Interviewer: The target is a TRL-like family protein from Leptospira: METGLTATKEGFSCSISYLGLVAYGDASIEMAQRQGNIKEITSIELETYNFFGIYAKLCTVTRGN

The starting antibody Fv, numbered sequentially along each chain, is: VH: QVQLVQSGAEVKKPGASVKVSCKAFGYTLTDYIIHWVRQAPGQGLEWVGWIITLIGGTNYAQKFQGRVTMTRDTSISTAYMELSRLRSDDTAVYYCARDNVTLAALDIWGQGTMVTVSS VL: DIQMTQSPSSVSASVGDRVTIACRASESISRFLNWYQQRPGKAPQLLIYAAKYLHSGVPSRFSGSGSGTDFTLTINSLQPEDFATYYCQQNGTTPVTFGGGTKLEIK

All structures and binding effects here are computed, and none has been checked by experiment.

The first step is light Y53Q. What does it replace?

Designer: A CDR-L2 tyrosine that hydrogen-bonds to target E10 and rests against target E10, F12 and Q35. The mutation is predicted to be neutral, so the starting sequence remains the working design. Glutamine gives up that packing but bonds to the backbone of target E10, while light S30 gains a hydrogen bond to target E47. Gains and losses may cancel.

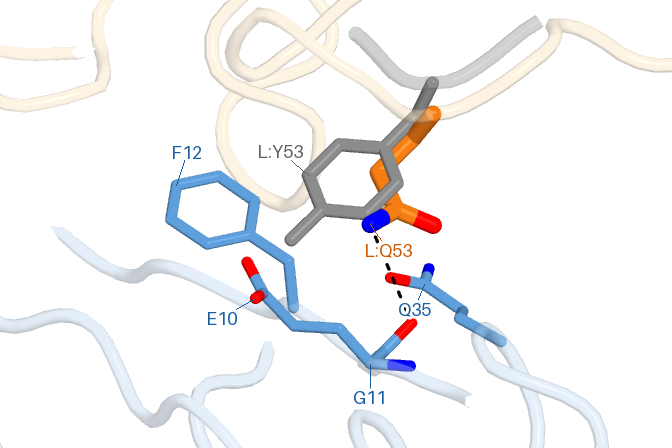
Light Y53Q, with the old side chain gray, the new one orange, and target E10, G11, F12 and Q35 blue. Throughout, dashed lines are the polar contacts of just the one model drawn; some don't hold up in repeat predictions, and the text doesn't count them.

Interviewer: What about heavy V101Y + light Y53T?

Designer: Heavy V101, in CDR-H3, lies against target S15, I16, Y24 and G25, and light Y53 still meets target E10, F12 and Q35. The pair scores below the working design and is dropped. No reliable bound structure emerges, so contacts cannot explain the loss.

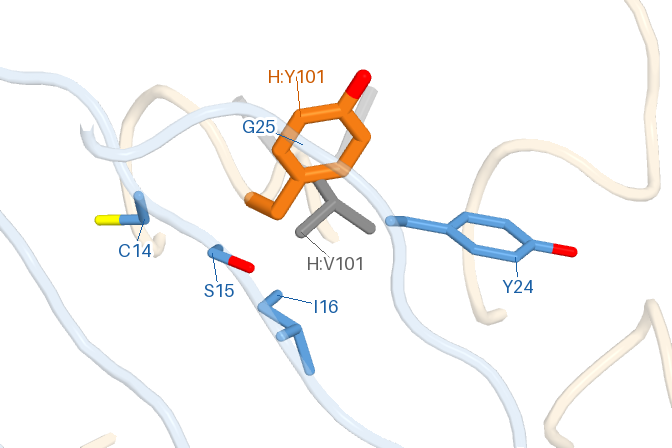
Heavy V101Y beside target S15, I16, Y24 and G25.

Interviewer: And heavy V101L + light F32R?

Designer: This replaces the same valine, along with a CDR-L1 ring that touches target Y49, K57 and C59. Predicted binding is weaker, and neither mutation is kept. The modeled complex is too uncertain to show why.

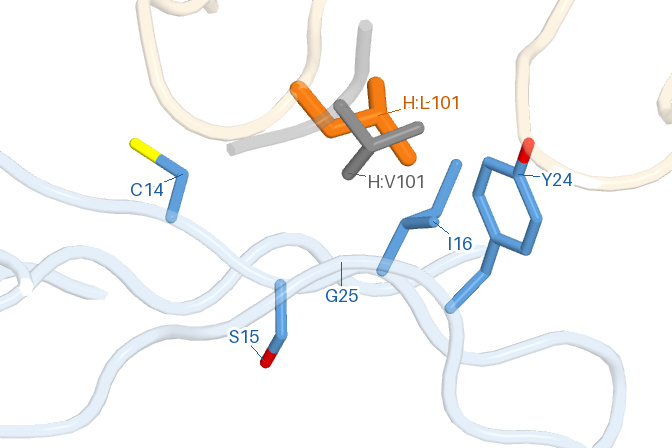
Heavy V101L near target S15, I16, Y24 and G25.

Interviewer: How does heavy L54K + light T94M fare?

Designer: Heavy L54, in CDR-H2, touches target V22 and bonds through its backbone to target Y24. Light T94, in CDR-L3, only grazes target Y55. The pair comes out ahead in the prediction and becomes the working design. Lysine keeps the leucine's contacts, lies along target Y24 and bonds to the backbone of target A23. Methionine reaches target F51 and Y55. Heavy T53 gains a hydrogen bond to target Y24 as heavy T30 loses one. Long, flexible side chains plausibly fit these aromatic surfaces, though the credit cannot be divided.

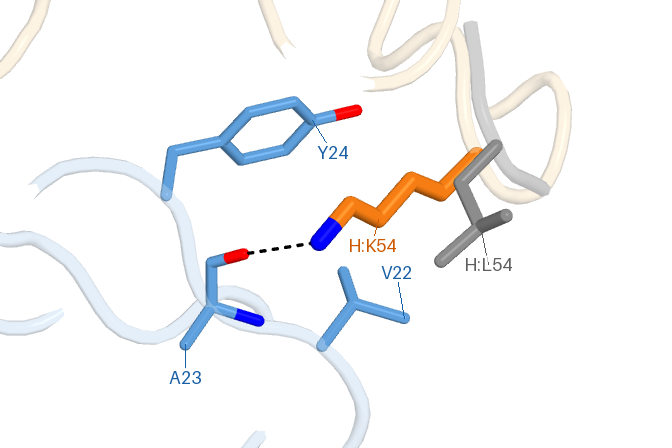
Heavy L54K with target V22, A23 and Y24.

Interviewer: What does heavy V101I do alone?

Designer: It adds one carbon to the valine sitting against target S15, I16, Y24 and G25. The mutation is predicted to be deleterious, so valine stays. Isoleucine touches the same residues, leaving no obvious cause, but space there may be tight.

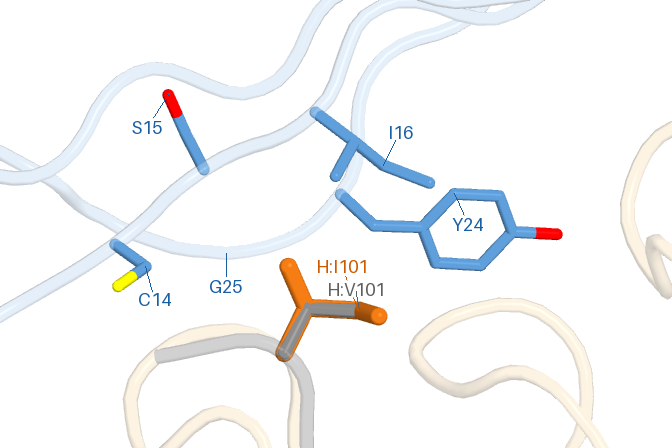
Heavy V101I alongside target S15, I16, Y24 and G25.

Interviewer: What happens with heavy T53F?

Designer: This CDR-H2 threonine hydrogen-bonds to target Y24 through both backbone and side chain. Predicted binding is far weaker, and the mutation is discarded. There is no dependable bound structure to inspect, though phenylalanine's lack of a hydroxyl may matter.

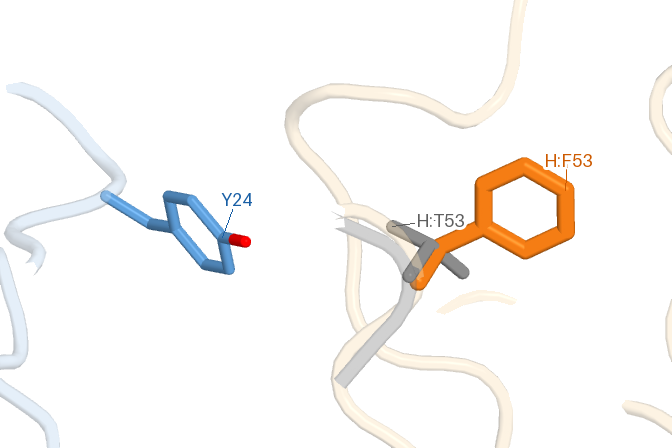
Heavy T53F next to target Y24.

Interviewer: And light F32L + light G92Y?

Designer: Light F32 contacts target Y49, K57 and C59, while light G92, in CDR-L3, just brushes target K57. The pair scores about level with the working design and is not adopted. Leucine keeps only the target Y49 contact, and the new tyrosine leans on that ring too. Added bulk in one loop may offset its removal from the other.

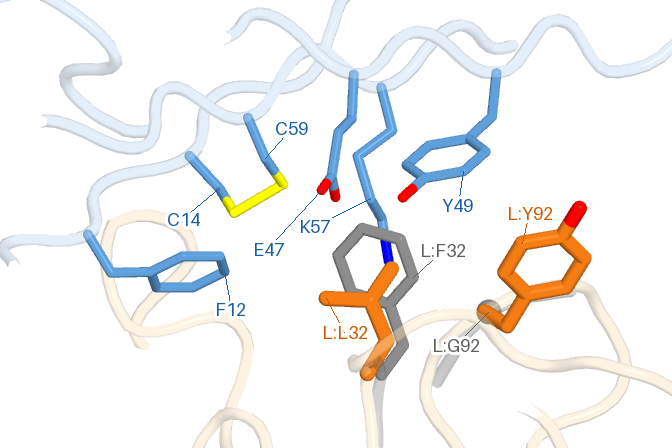
Light F32L + light G92Y among target F12, E47, Y49, K57 and C59.

Interviewer: What about heavy T30I?

Designer: That CDR-H1 threonine now makes only glancing contact with target Y24. Predicted binding is essentially unchanged, and threonine stays. Isoleucine is equally peripheral, which probably explains the indifference.

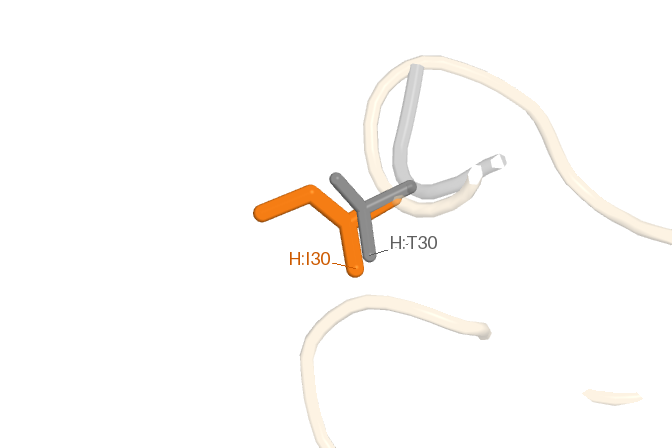
Heavy T30I, with no target residue near enough to draw.

Interviewer: The next step is heavy N59L + heavy V101Y. Where do those sit?

Designer: Heavy N59, in CDR-H2, has no consistent target contact, while the valine meets target S15, I16, Y24 and G25. The pair comes out far behind in the prediction and is dropped. Leucine makes no steady contact either, and tyrosine loses target S15. Heavy T53 also loses its bonds to target Y24, and heavy K54 leaves target V22. The large ring may displace CDR-H2, although this step does not isolate it.

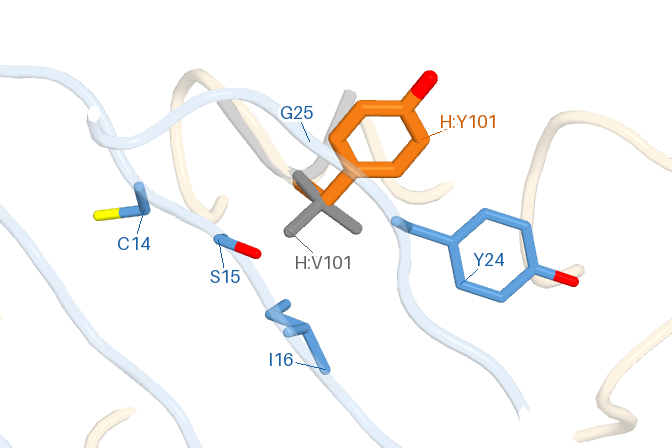
Heavy V101Y with target S15, I16, Y24 and G25.

Interviewer: How does light Y53L compare?

Designer: In the working design, the tyrosine bonds to target E10 and rests on target E10 and F12. Predicted binding is stronger with leucine, which is carried forward. It settles against target G11 and F12 without a hydrogen bond. Since glutamine is neutral here, the tyrosine seems dispensable, and leucine's compact nonpolar shape may fit better.

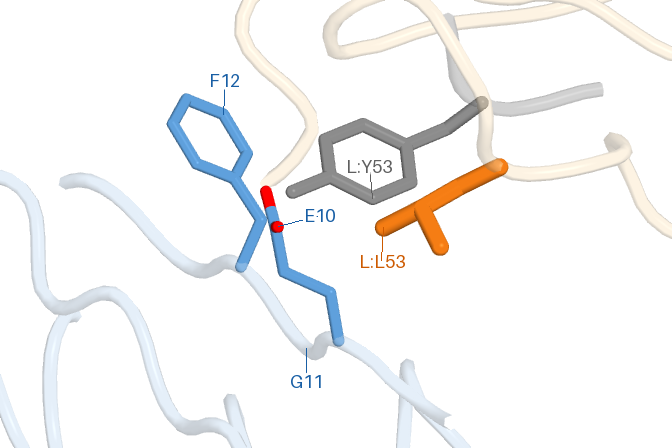
Light Y53L beside target E10, G11 and F12.

Interviewer: And heavy T53I?

Designer: The threonine still holds target Y24 with its hydroxyl and backbone. The mutant scores far below the working design and is set aside. Isoleucine hardly reaches target Y24, heavy K54 loses its bond to target A23, and light R31 loses a salt bridge to target E45. Together with the phenylalanine result, this suggests the position needs a small hydrogen-bonding side chain.

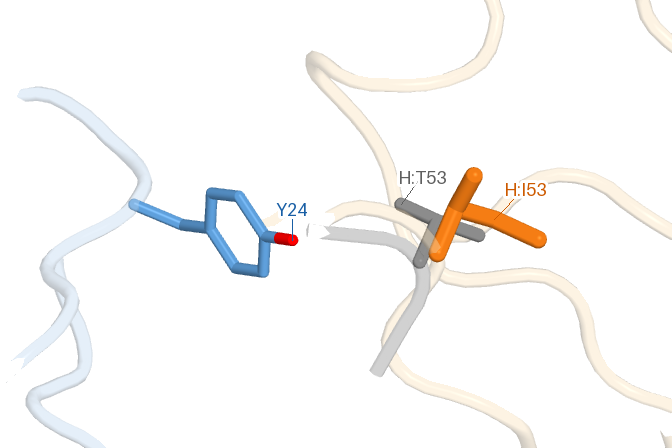
Heavy T53I near target Y24.

Interviewer: What comes of heavy I52M + light G92Y?

Designer: Heavy I52, in CDR-H2, lies against target Y18 and Y24, and light G92 now skims target Y49. The combination is predicted to be deleterious and is not kept. Methionine retains the isoleucine's partners, while tyrosine touches target Y49 and F51 and bonds through its backbone to target K57. However, heavy T53 loses its side-chain bond to target Y24, and heavy I55 leaves target Y18. Disturbing CDR-H2 may outweigh the added contacts.

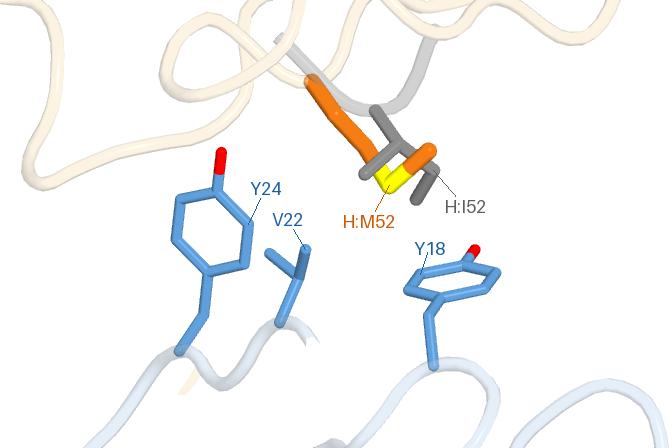
Heavy I52M with target Y18, V22 and Y24.

Interviewer: What about heavy T102F + light L53I?

Designer: Heavy T102, in CDR-H3, touches target S13 and M31, pairs backbones with target C14, and bonds to the backbone of target D26. Light L53 covers target G11 and F12. Predicted binding is much weaker, so the working design stands. Phenylalanine keeps the backbone pairing and touches target G25, D26 and M31, but cannot make the hydroxyl's bond. Isoleucine loses target G11, and heavy T53 and K54 lose hydrogen bonds too. The missing polar contacts are a plausible cause, but either mutation could contribute.

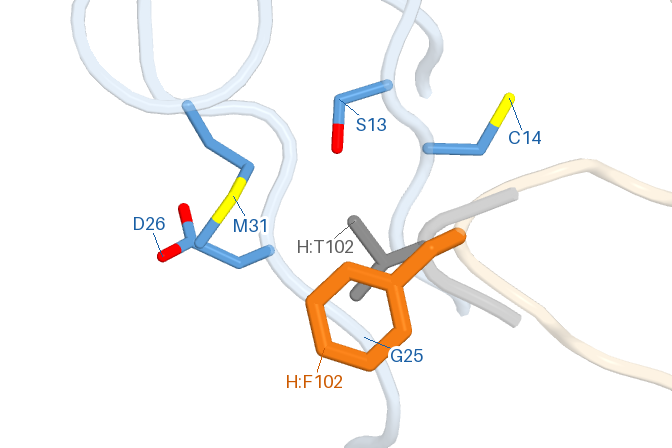
Heavy T102F among target S13, C14, G25, D26 and M31.

Interviewer: And heavy I33L + light A50V?

Designer: Heavy I33, in CDR-H1, contacts target I16 and Y24, and light A50, in CDR-L2, contacts target F12. This pair comes out behind in the prediction and is left out. Leucine trades target I16 for Y18, while valine stays on target F12. Heavy W50 shifts from target Y55 to Y18, which heavy I55 no longer touches. The packing seems to be rearranged without being improved.

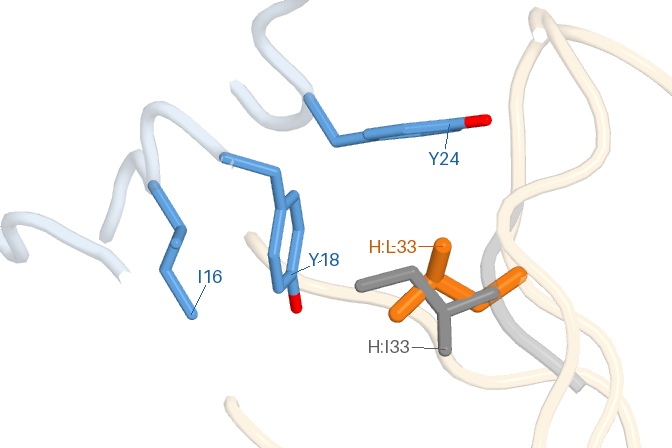
Heavy I33L beside target I16, Y18 and Y24.

Interviewer: How does heavy T30I + heavy G57F do?

Designer: Heavy T30 scarcely meets target Y24, and heavy G57, in CDR-H2, scarcely meets target Y18. The pair scores below the working design and is dropped. Isoleucine remains peripheral, and phenylalanine reaches target Y18 and L19, but light M94 loses target Y55 and light R31 its salt bridge to target E45. Heavy T30I alone is neutral in an earlier step, so phenylalanine is the likelier cause, perhaps by shifting how the antibody sits.

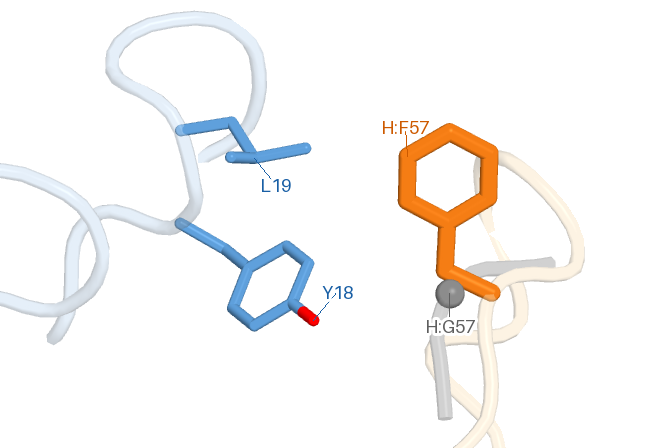
Heavy G57F next to target Y18 and L19.

Interviewer: What happens with heavy A104S + light F32Y?

Designer: Heavy A104, in CDR-H3, touches target F12, and light F32 now touches target F12, Y49, K57 and C59. The pair is predicted to be strongly beneficial and joins the working design. Both residues stay against target F12. Serine adds a hydrogen bond to target K57, while tyrosine bonds to target E47, keeping target C59 but leaving Y49 and K57. Light M94 gains a backbone bond to target Y49, and light R31 no longer lies near the like charge of target R63. Each added hydroxyl finds a charged partner with little extra bulk, which probably helps, though their separate effects are unknown.

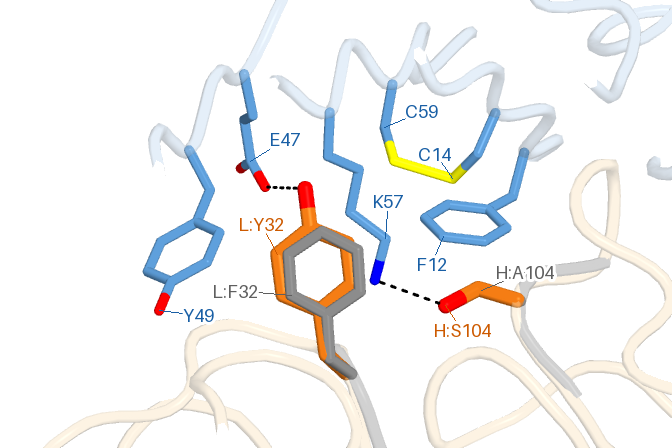
Light F32Y + heavy A104S with target F12, E47, Y49, K57 and C59.

Interviewer: Which design is best overall?

Designer: The one carrying heavy L54K + heavy A104S + light F32Y + light Y53L + light T94M. It scores far above the start, and its interface is predicted with confidence.

Its sequence is: VH: QVQLVQSGAEVKKPGASVKVSCKAFGYTLTDYIIHWVRQAPGQGLEWVGWIITKIGGTNYAQKFQGRVTMTRDTSISTAYMELSRLRSDDTAVYYCARDNVTLSALDIWGQGTMVTVSS VL: DIQMTQSPSSVSASVGDRVTIACRASESISRYLNWYQQRPGKAPQLLIYAAKLLHSGVPSRFSGSGSGTDFTLTINSLQPEDFATYYCQQNGTMPVTFGGGTKLEIK

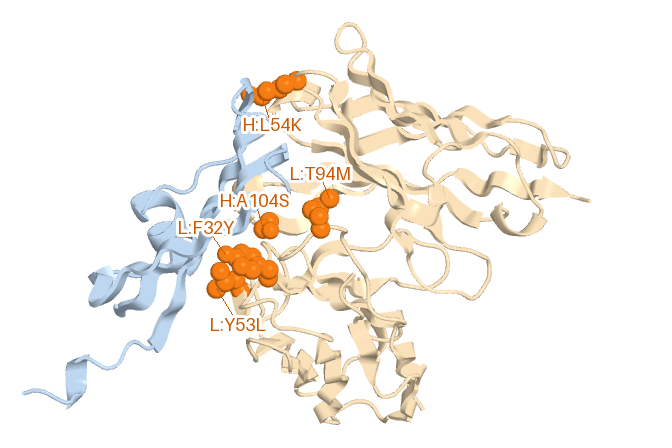
The whole final complex, with the target pale blue, the binder pale orange and the side chains that differ from the start as orange spheres.

Interviewer: So what does this target want from a binder?

Designer: The predictions favor a close heavy-chain fit around target Y18 and Y24. Heavy I33, W50, I52 and I55 supply nonpolar packing, heavy T53 a small hydroxyl side chain, and heavy K54 a long chain with a polar tip. In CDR-H3 they favor small residues: valine at heavy 101, threonine at 102 to bond with the target backbone, and serine at 104 to reach target K57.

On the light chain, they favor surrounding target F12 with light Y32, Y49, A50 and L53, and laying flexible light M94 against target F51 and Y55. Nearby acidic groups get polar partners: light R31 for target E10 and E47, and light S30 and Y32 for target E47.

They disfavor hydrophobic replacements for heavy T53 and every tested enlargement of heavy V101. Phenylalanine at heavy 57 or 102 also looks risky, though that evidence comes from paired mutations. Above all, they favor preserving the hydrogen bonds between CDR-H2 and target Y24 over adding contacts elsewhere.